Side-chain edits in an antibody Fv designed against a putative acyl carrier protein

The target, a putative acyl carrier protein from Terriglobia: MNTVNQEHILTDVLNLLKDLSRDWEYSGEITPDTLIFADLGFESIDAVILASFVQKHYGRPFPFPQLLAEIGQRDTKDLRISELVGFIHQHLNGAAAAGAHS

The starting Fv: VH: QVQLQQPGAELVMPGASVKLSCKASGYTYPYSFMHWVKQRPGEGLEWIGEIDPGYGIINDNQKFKGKATLTVDKSSSTAYMQLSSLTSEDSAVYYCARTDLTEDLSEGMRYWGQGTSVTVSS VL: DIQMTQSPSSLSASLGGKVTITCKASQDIYYYLAWYQHKPGKGPRLLIHYHSILQPGIPSRFSGSGSGRDYSFSISNLEPVDIATYYCLQGSVYDTFGAGTKLELK

Computed backbone of the complex, before any changes:
């Protein structure tokens, strides 16, 4: 059973962010509505480090460069924690079925 | 300008342990991984594992669990790999290599040592 | 873990010619693929990362392409200095090398 629900993923993401904030000296509350760049104060390199930690935590690749490219096309170039959780959930649960549709 | 210095050779007895070193010099970058790669004579490259000195994260190939132990000494910019319970299967060249994380999300192993040749003799 | 199938295992080619090497992953690796050159007595050399991005200082006659599970690497206008063994690497978490391709001159 390798399906992971969004509540577990949120917990995992919050824990990874907590580890990063120790190194980046962040002490604010982090919620699903928190913005990664505007609220957490991430620079691009911090997002890369987070992406690396997510991939290592789940033990598999995710298309993070595509996600970052999509964010760069937005009017507000940012990402909510809930959006990151949804992205991870989609690629943990949907990747095996993607080749079945054309 | 980053250089990775490895000893050229180690001759060791079966059953013993050896600790291989990889000293980094040149510019310092905090967001990096040090990798270790094995190549037996006539064979291809095999990834052993990596260590992140900043966050203390170690990811290794399950095949080398119990065989290889990765550590780092940040004060001397030196990474180490200890190989234990040596057998003839461990006779190989061992490379260290470094990846620097950048805004591109993925960098390859851009910097490589010249390798340490380990010979396990009986 | 992700398996990489690299083909062919060896190649013979003429100076000035073109060769193509392929790697197939056991699952989608989302472009997380690099290509390395390895000559006897030296450490490997990174040529291409993220499937197609050429490293600084690497001649443009080296190229990479692909998506999903299927990736290709090509050398055009072959020179004597290109004689080496070439490896793909999927490099997201638990890095995996292909078995290698030995390039020789005819």
């Amino acid at each position: 059973m390798n399906t992971v629900n969004q509540e577990h993923i949120l917990t995992d993401v919050l824990n990874l962010l907590k580890d990063l904030s120790r190194d980046w000296e962040y002490s604010g509350e982090i919620t699903p509505d928190t913005l990664i760049f505007a609220d957490l104060g991430f620079e691009s390199i911090d997002a890369v480090i987070l992406a690396s930690f997510v991939q290592k935590h789940y033990g598999r690749p995710f298309p993070f460069p595509q996600l970052l490219a999509e964010i760069g096309q937005r009017d507000t170039k940012d990402l909510r924690i809930s959006e990151l959780v949804g992205f991870i959930h989609q690629h943990l649960n949907g990747a095996a079925a993607a080749g079945a549709h054309s | 300008q980053v250089q990775l210095q490895q000893p050229g050779a180690e001759l060791v007895m079966p059953g013993a342990s050896v600790k291989l070193s990889c000293k980094a010099s040149g510019y310092t970058y905090p967001y990096s991984f040090m990798h270790w790669v094995k190549q037996r004579p006539g064979e291809g490259l095999e990834w052993i594992g990596e260590i992140d000195p900043g966050y203390g994260i170690i990811n290794d190939n399950q095949k080398f669990k119990g065989k290889a132990t990765l550590t780092v000494d940040k004060s001397s910019s030196t990474a180490y790999m200890q190989l234990s319970s040596l057998t003839s299967e461990d006779s190989a060249v061992y490379y260290c290599a470094r990846t620097d994380l950048t805004e591109d999300l993925s960098e390859g192993m851009r910097y490589w040592g010249q390798g340490t040749s380990v010979t396990v003799s009986s | 873990d992700i398996q990489m199938t690299q083909s062919p295992s060896s190649l013979s080619a003429s100076l000035g010619g073109k060769v193509t090497i392929t790697c197939k992953a056991s699952q989608d690796i989302y472009y997380y693929l690099a290509w390395y050159q390895h000559k006897p007595g030296k450490g490997p050399r990174l040529l291409i990362h993220y499937h197609s991005i050429l490293q600084p200082g690497i001649p443009s006659r080296f190229s990479g392409s692909g998506s999903g599970r299927d990736y290709s690497f090509s050398i055009s206008n072959l020179e004597p200095v290109d004689i080496a063994t070439y490896y793909c690497l999927q490099g997201s978490v638990y890095d995996t090398f292909g078995a290698g391709t030995k390039l020789e001159l005819k």

The site combined a hydrophobic helical surface (I45, V48, I49, F53), polar and charged neighbours (D19, S44, Q55, K56), and a proline-rich stretch from G59 to P65. Binder residues are prefixed H: (heavy) or L: (light), target residues have no prefix, and numbering is sequential along each chain. Every structure and binding effect described here was computed, not measured.

The first step was H:I57R, in CDR-H2, where the isoleucine lay against F53. Predicted affinity rose, and the variant became the current lead. Arginine kept the F53 contact and added a salt bridge to D19, probably because its long stem could rest on the ring while its charged tip reached the acid.

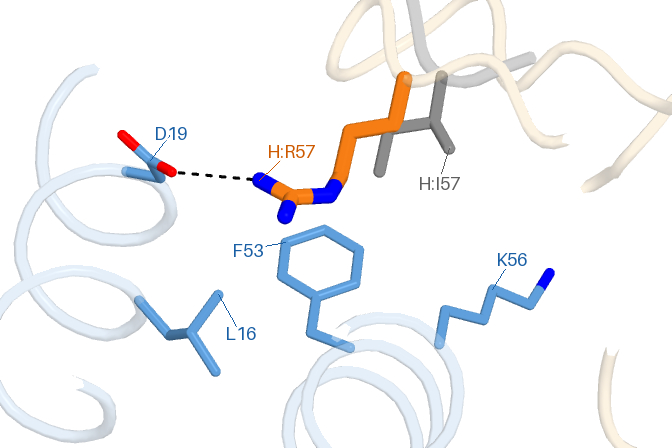
H:I57R beside D19 and F53, with the old side chain gray, the new one orange and target residues blue. Only one of the repeated predictions is pictured each time, with dashes for its possible hydrogen bonds; the text counts only contacts that most of the models share.

In H:E50P + H:E103D + L:I29N, the original residues respectively formed a salt bridge with K56, touched S44 and I45, and grazed P61. The combination underperformed in silico. The bridge vanished, the shorter H:D103 only brushed the target, and L:N29 remained marginal. Either heavy-chain loss could have been responsible.

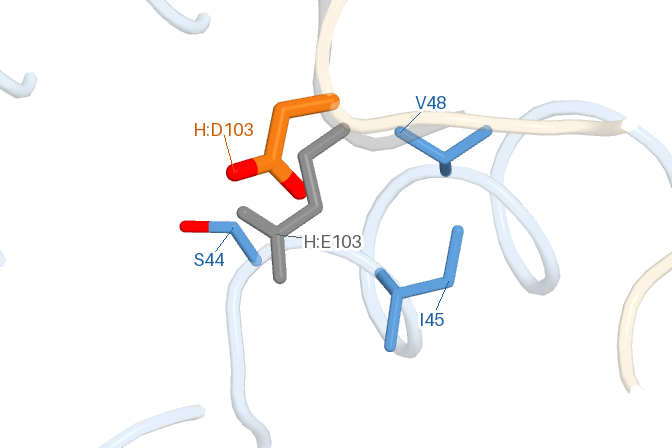
H:E103D with S44, I45 and V48.

H:Y31R + L:D28G + L:Y94M replaced a CDR-H1 tyrosine resting on I45 and I49 and two residues that skimmed P61 and G59. It was inferior by the score. H:R31 retained both contacts, L:G28 stayed peripheral, and L:M94 had no stable partner. Arginine may suit the isoleucines less well than a ring, but its effect was not isolated.

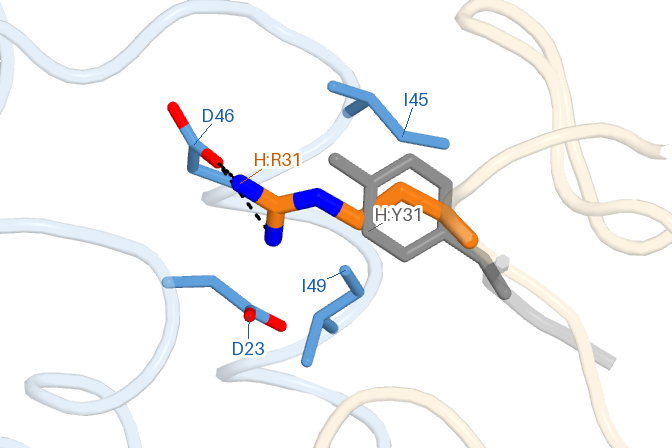
H:Y31R near I45, D46 and I49.

H:Y31R + H:R57Y + L:Y50I altered the same tyrosine, the arginine bridging to D19, and the CDR-L2 ring on P65. Predicted affinity fell. H:R31 touched only I45, H:Y57 only F53, and L:I50 nothing consistently, while L:Y32 lost P61. The cost may have been spread across these losses.

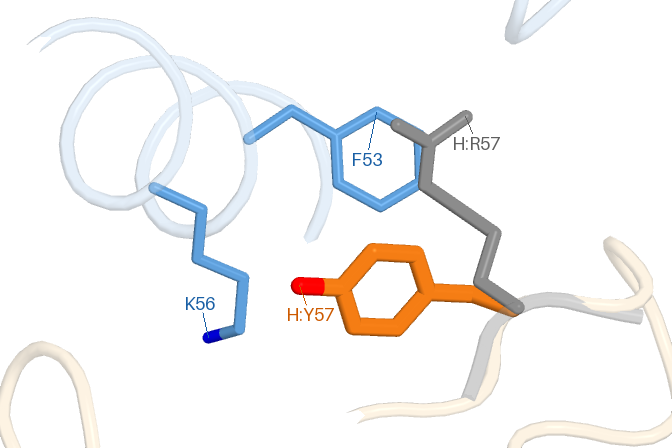
H:R57Y near F53 and K56, with the old binder laid onto the new pose.

H:L101M changed a CDR-H3 leucine lying against V48 and I49. It was predicted to be neutral and was not retained. Methionine covered the same pair, although H:F33 lost K56, suggesting that either aliphatic side chain suited this patch.

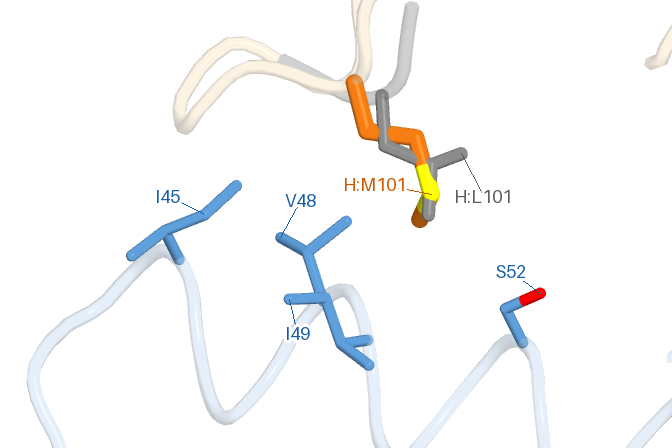
H:L101M among I45, V48, I49 and S52.

L:Y50F removed the hydroxyl from the ring on P65. The score was essentially unchanged, and the current lead stood. Phenylalanine still met P65, so the hydroxyl seemed dispensable, though L:Y32 lost its hydrogen bond to the F62 backbone.

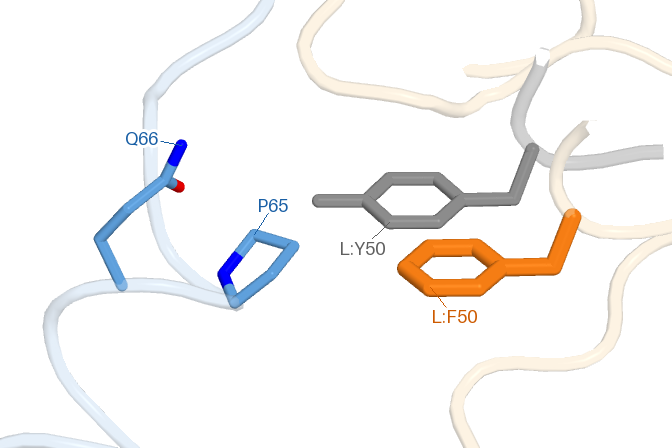
L:Y50F beside P65 and Q66.

H:R57Y was then tried alone, replacing the arginine that engaged D19 and F53. It was expected to hurt. Tyrosine, like the original isoleucine, touched F53 but could not form the salt bridge, pointing to charge as arginine's advantage.

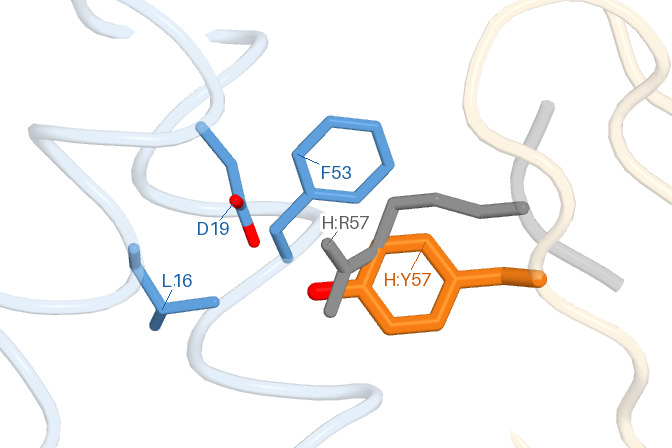
H:R57Y with L16, D19 and F53.

H:E103G removed the CDR-H3 side chain that met S44 and I45. Predicted affinity fell sharply. Glycine made no lasting contact, and H:Y31 lost I45, although H:F33 gained F53. Glutamate's reach probably mattered, and glycine may also have loosened the loop.

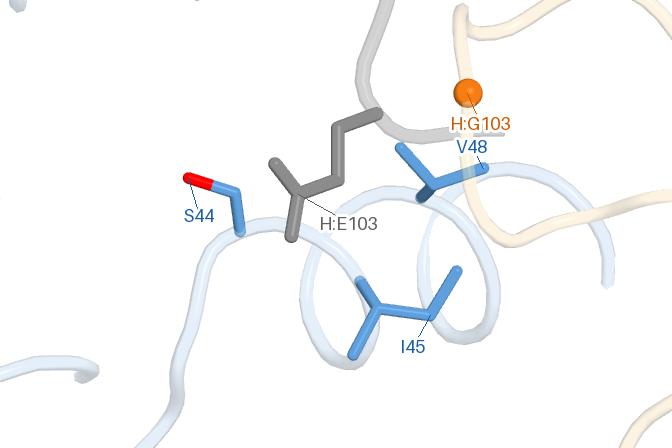
H:E103G near S44, I45 and V48.

L:Y30E put an acid in place of a CDR-L1 ring spanning P61, F62 and P63. The edit was predicted to be deleterious. Glutamate kept only P61, which framework residue L:I2 no longer touched. This largely nonpolar loop apparently preferred a broad aromatic face.

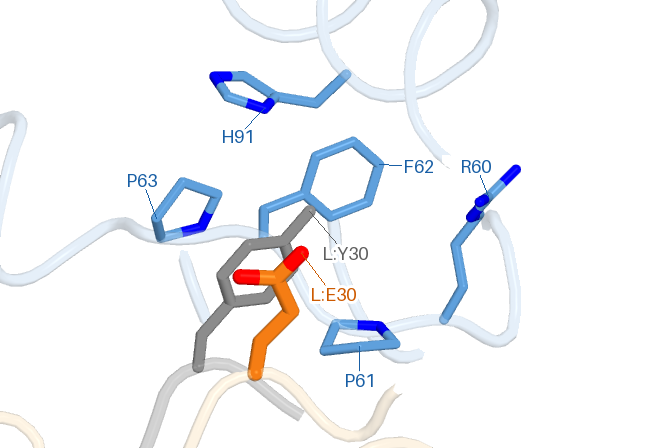
L:Y30E beside P61, F62 and P63.

H:Y29I + L:D28L + L:Y32R changed two residues on the fringes of I45 and P61, along with a tyrosine that hydrogen-bonded to Q55 and the F62 backbone and lay against P61 and P65. The variant was far inferior by the score. It could not be placed reliably on the target. Losing the well-connected L:Y32 was a plausible but unproven cause.

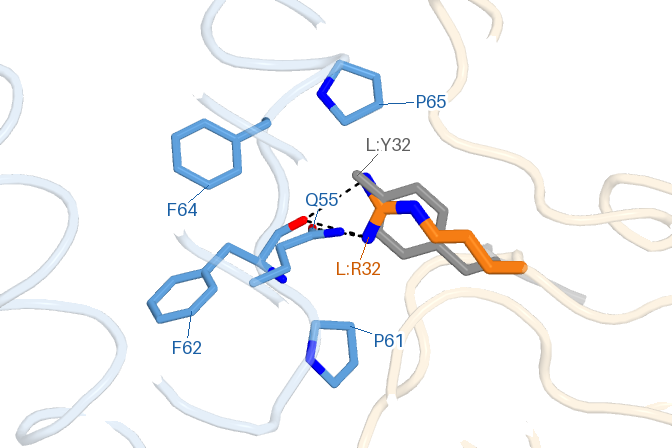
L:Y32R with Q55, P61, F62 and P65.

H:E50G removed the CDR-H2 partner of K56 on its own. It underperformed in silico. Like proline earlier, glycine held no contact, consistent with a useful role for the salt bridge.

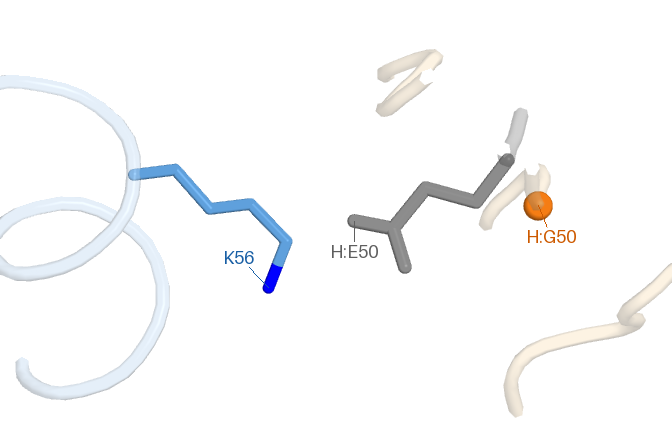
H:E50G opposite K56.

H:Y31V + H:T102F + L:Y50W altered the ring on I45 and I49, a threonine grazing I45 and V48, and the ring on P65. It was expected to hurt greatly. The modelled binding position was too uncertain for contacts to explain the result.

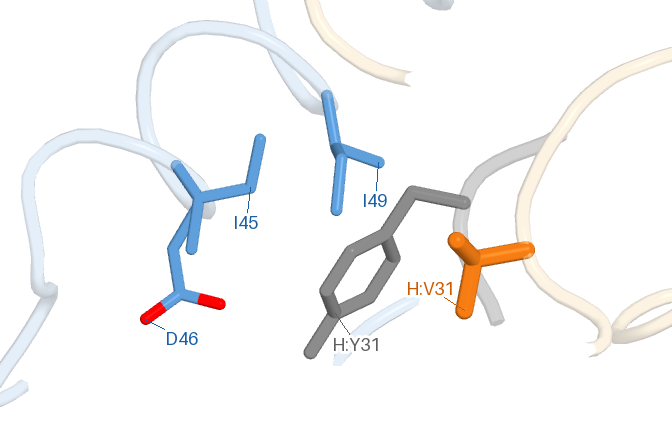
H:Y31V near I45, D46 and I49, with the variant laid onto the earlier design's pose.

H:L101F + H:T102F + L:Y30W enlarged the leucine on V48 and I49, its marginal neighbour, and the tyrosine across P61 to P63. Predicted affinity declined. H:F101 shifted to I45 and V48, H:F102 hardly engaged, L:W30 added the target's H101, and H:Y29 gained I45. However, H:R57 lost D19, H:Y55 lost F53 and H:E103 lost S44, so the added bulk may have displaced the heavy chain.

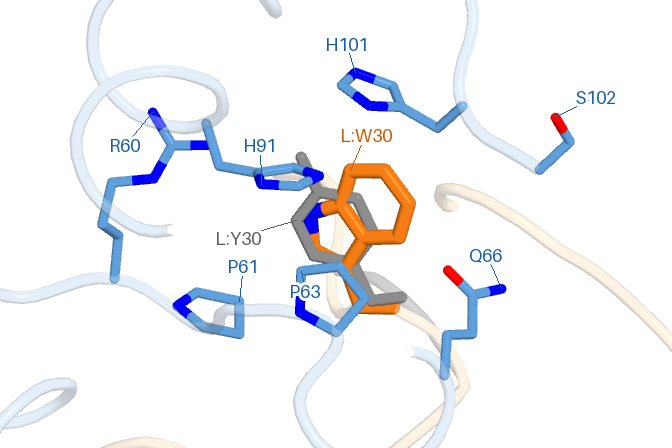
L:Y30W with target residues P61, P63, H91 and H101.

H:R57Y + L:Y30S + L:Y94Q replaced the partner of D19, the ring across P61 to P63, and a tyrosine at the edge of G59. The variant underperformed badly in silico. No dependable complex emerged, perhaps because two positions already sensitive to single edits were changed together.

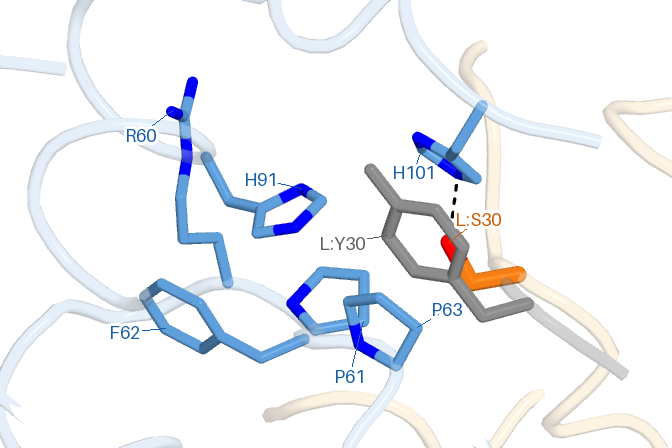
L:Y30S near P61, F62 and P63.

L:V93A trimmed a CDR-L3 valine touching Q55, K56, G59 and R60. It was predicted to be beneficial and joined H:I57R in the current lead. Alanine kept only G59 and R60, so the contacts did not explain the gain. The branched valine may have crowded the end of the helix.

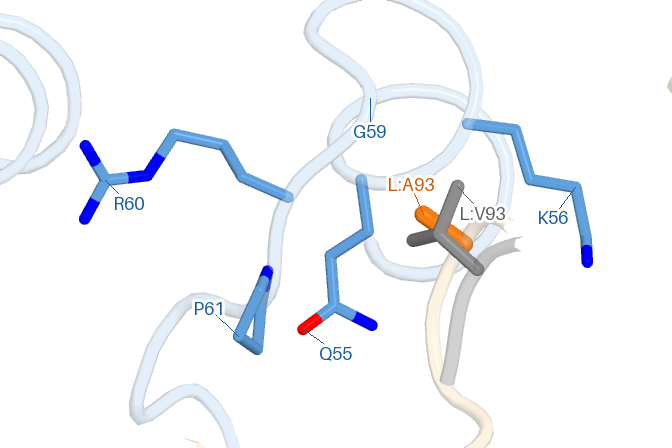
L:V93A among Q55, K56, G59 and R60.

H:F33Y + H:D52F + H:L105F changed a ring against K56, an aspartate just reaching F53, and a CDR-H3 leucine on V48, P65 and L68. The variant was superior by the score and became the current lead. H:Y33 added a hydrogen bond to S52, H:F52 settled against F53, and H:F105 extended to A51 and F64. L:A93 also gained a backbone hydrogen bond to K56. Fuller hydrophobic burial and the new bonds plausibly helped, but no single edit could be credited.

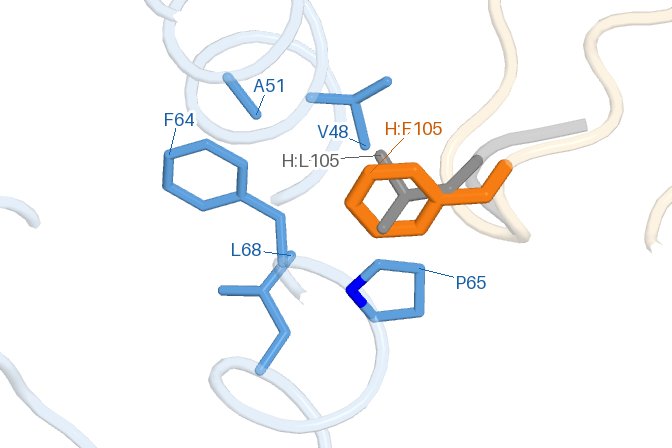
H:L105F with V48, A51, F64, P65 and L68.

L:S92G removed a CDR-L3 side chain lying against P61. It was predicted to be neutral and was not carried forward. Glycine made a backbone hydrogen bond to Q55, L:I29 closed on P61, and L:Y94 met K56 and bonded to its backbone. These gains may merely have offset the lost serine contact and added flexibility.

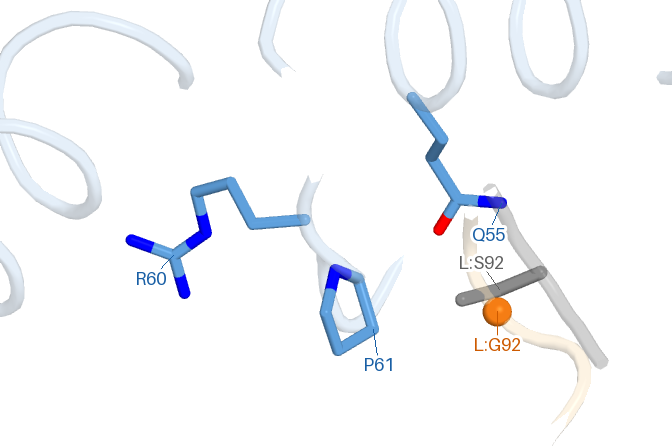
L:S92G beside Q55, R60 and P61.

The best design therefore carried H:F33Y + H:D52F + H:I57R + H:L105F + L:V93A. It was far superior to the start by the score, and its interface was predicted with confidence.

Its sequence: VH: QVQLQQPGAELVMPGASVKLSCKASGYTYPYSYMHWVKQRPGEGLEWIGEIFPGYGRINDNQKFKGKATLTVDKSSSTAYMQLSSLTSEDSAVYYCARTDLTEDFSEGMRYWGQGTSVTVSS VL: DIQMTQSPSSLSASLGGKVTITCKASQDIYYYLAWYQHKPGKGPRLLIHYHSILQPGIPSRFSGSGSGRDYSFSISNLEPVDIATYYCLQGSAYDTFGAGTKLELK

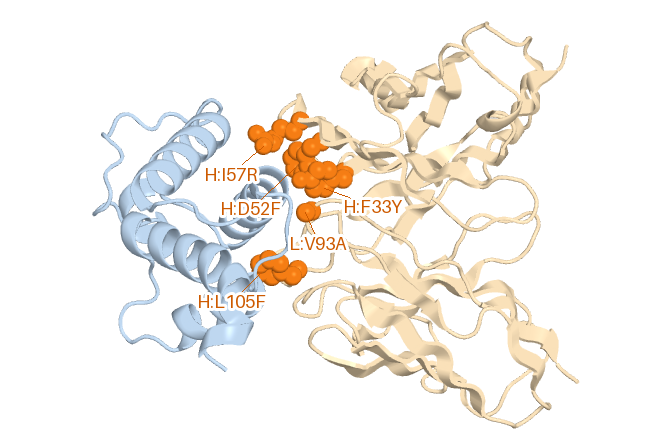
The final complex, with the target pale blue, the binder pale orange and side chains that differ from the start as orange spheres.

For this target, the predictions favor a cation at H:57 for D19, an acid at H:50 for K56, and glutamate at H:103 beside S44. The hydrophobic helical surface suits tyrosine at H:31 and leucine or methionine at H:101, with tyrosine at H:33 and phenylalanines at H:52 and H:105 supported only as a set. Along the proline-rich stretch, they favor tyrosine at L:30, tyrosine or phenylalanine at L:50, a small residue at L:93 and, less certainly, the hydrogen-bonding tyrosine at L:32. They argue against breaking either salt bridge, stripping H:103 of its side chain, putting an acid at L:30, or enlarging H:101, H:102 and L:30 together.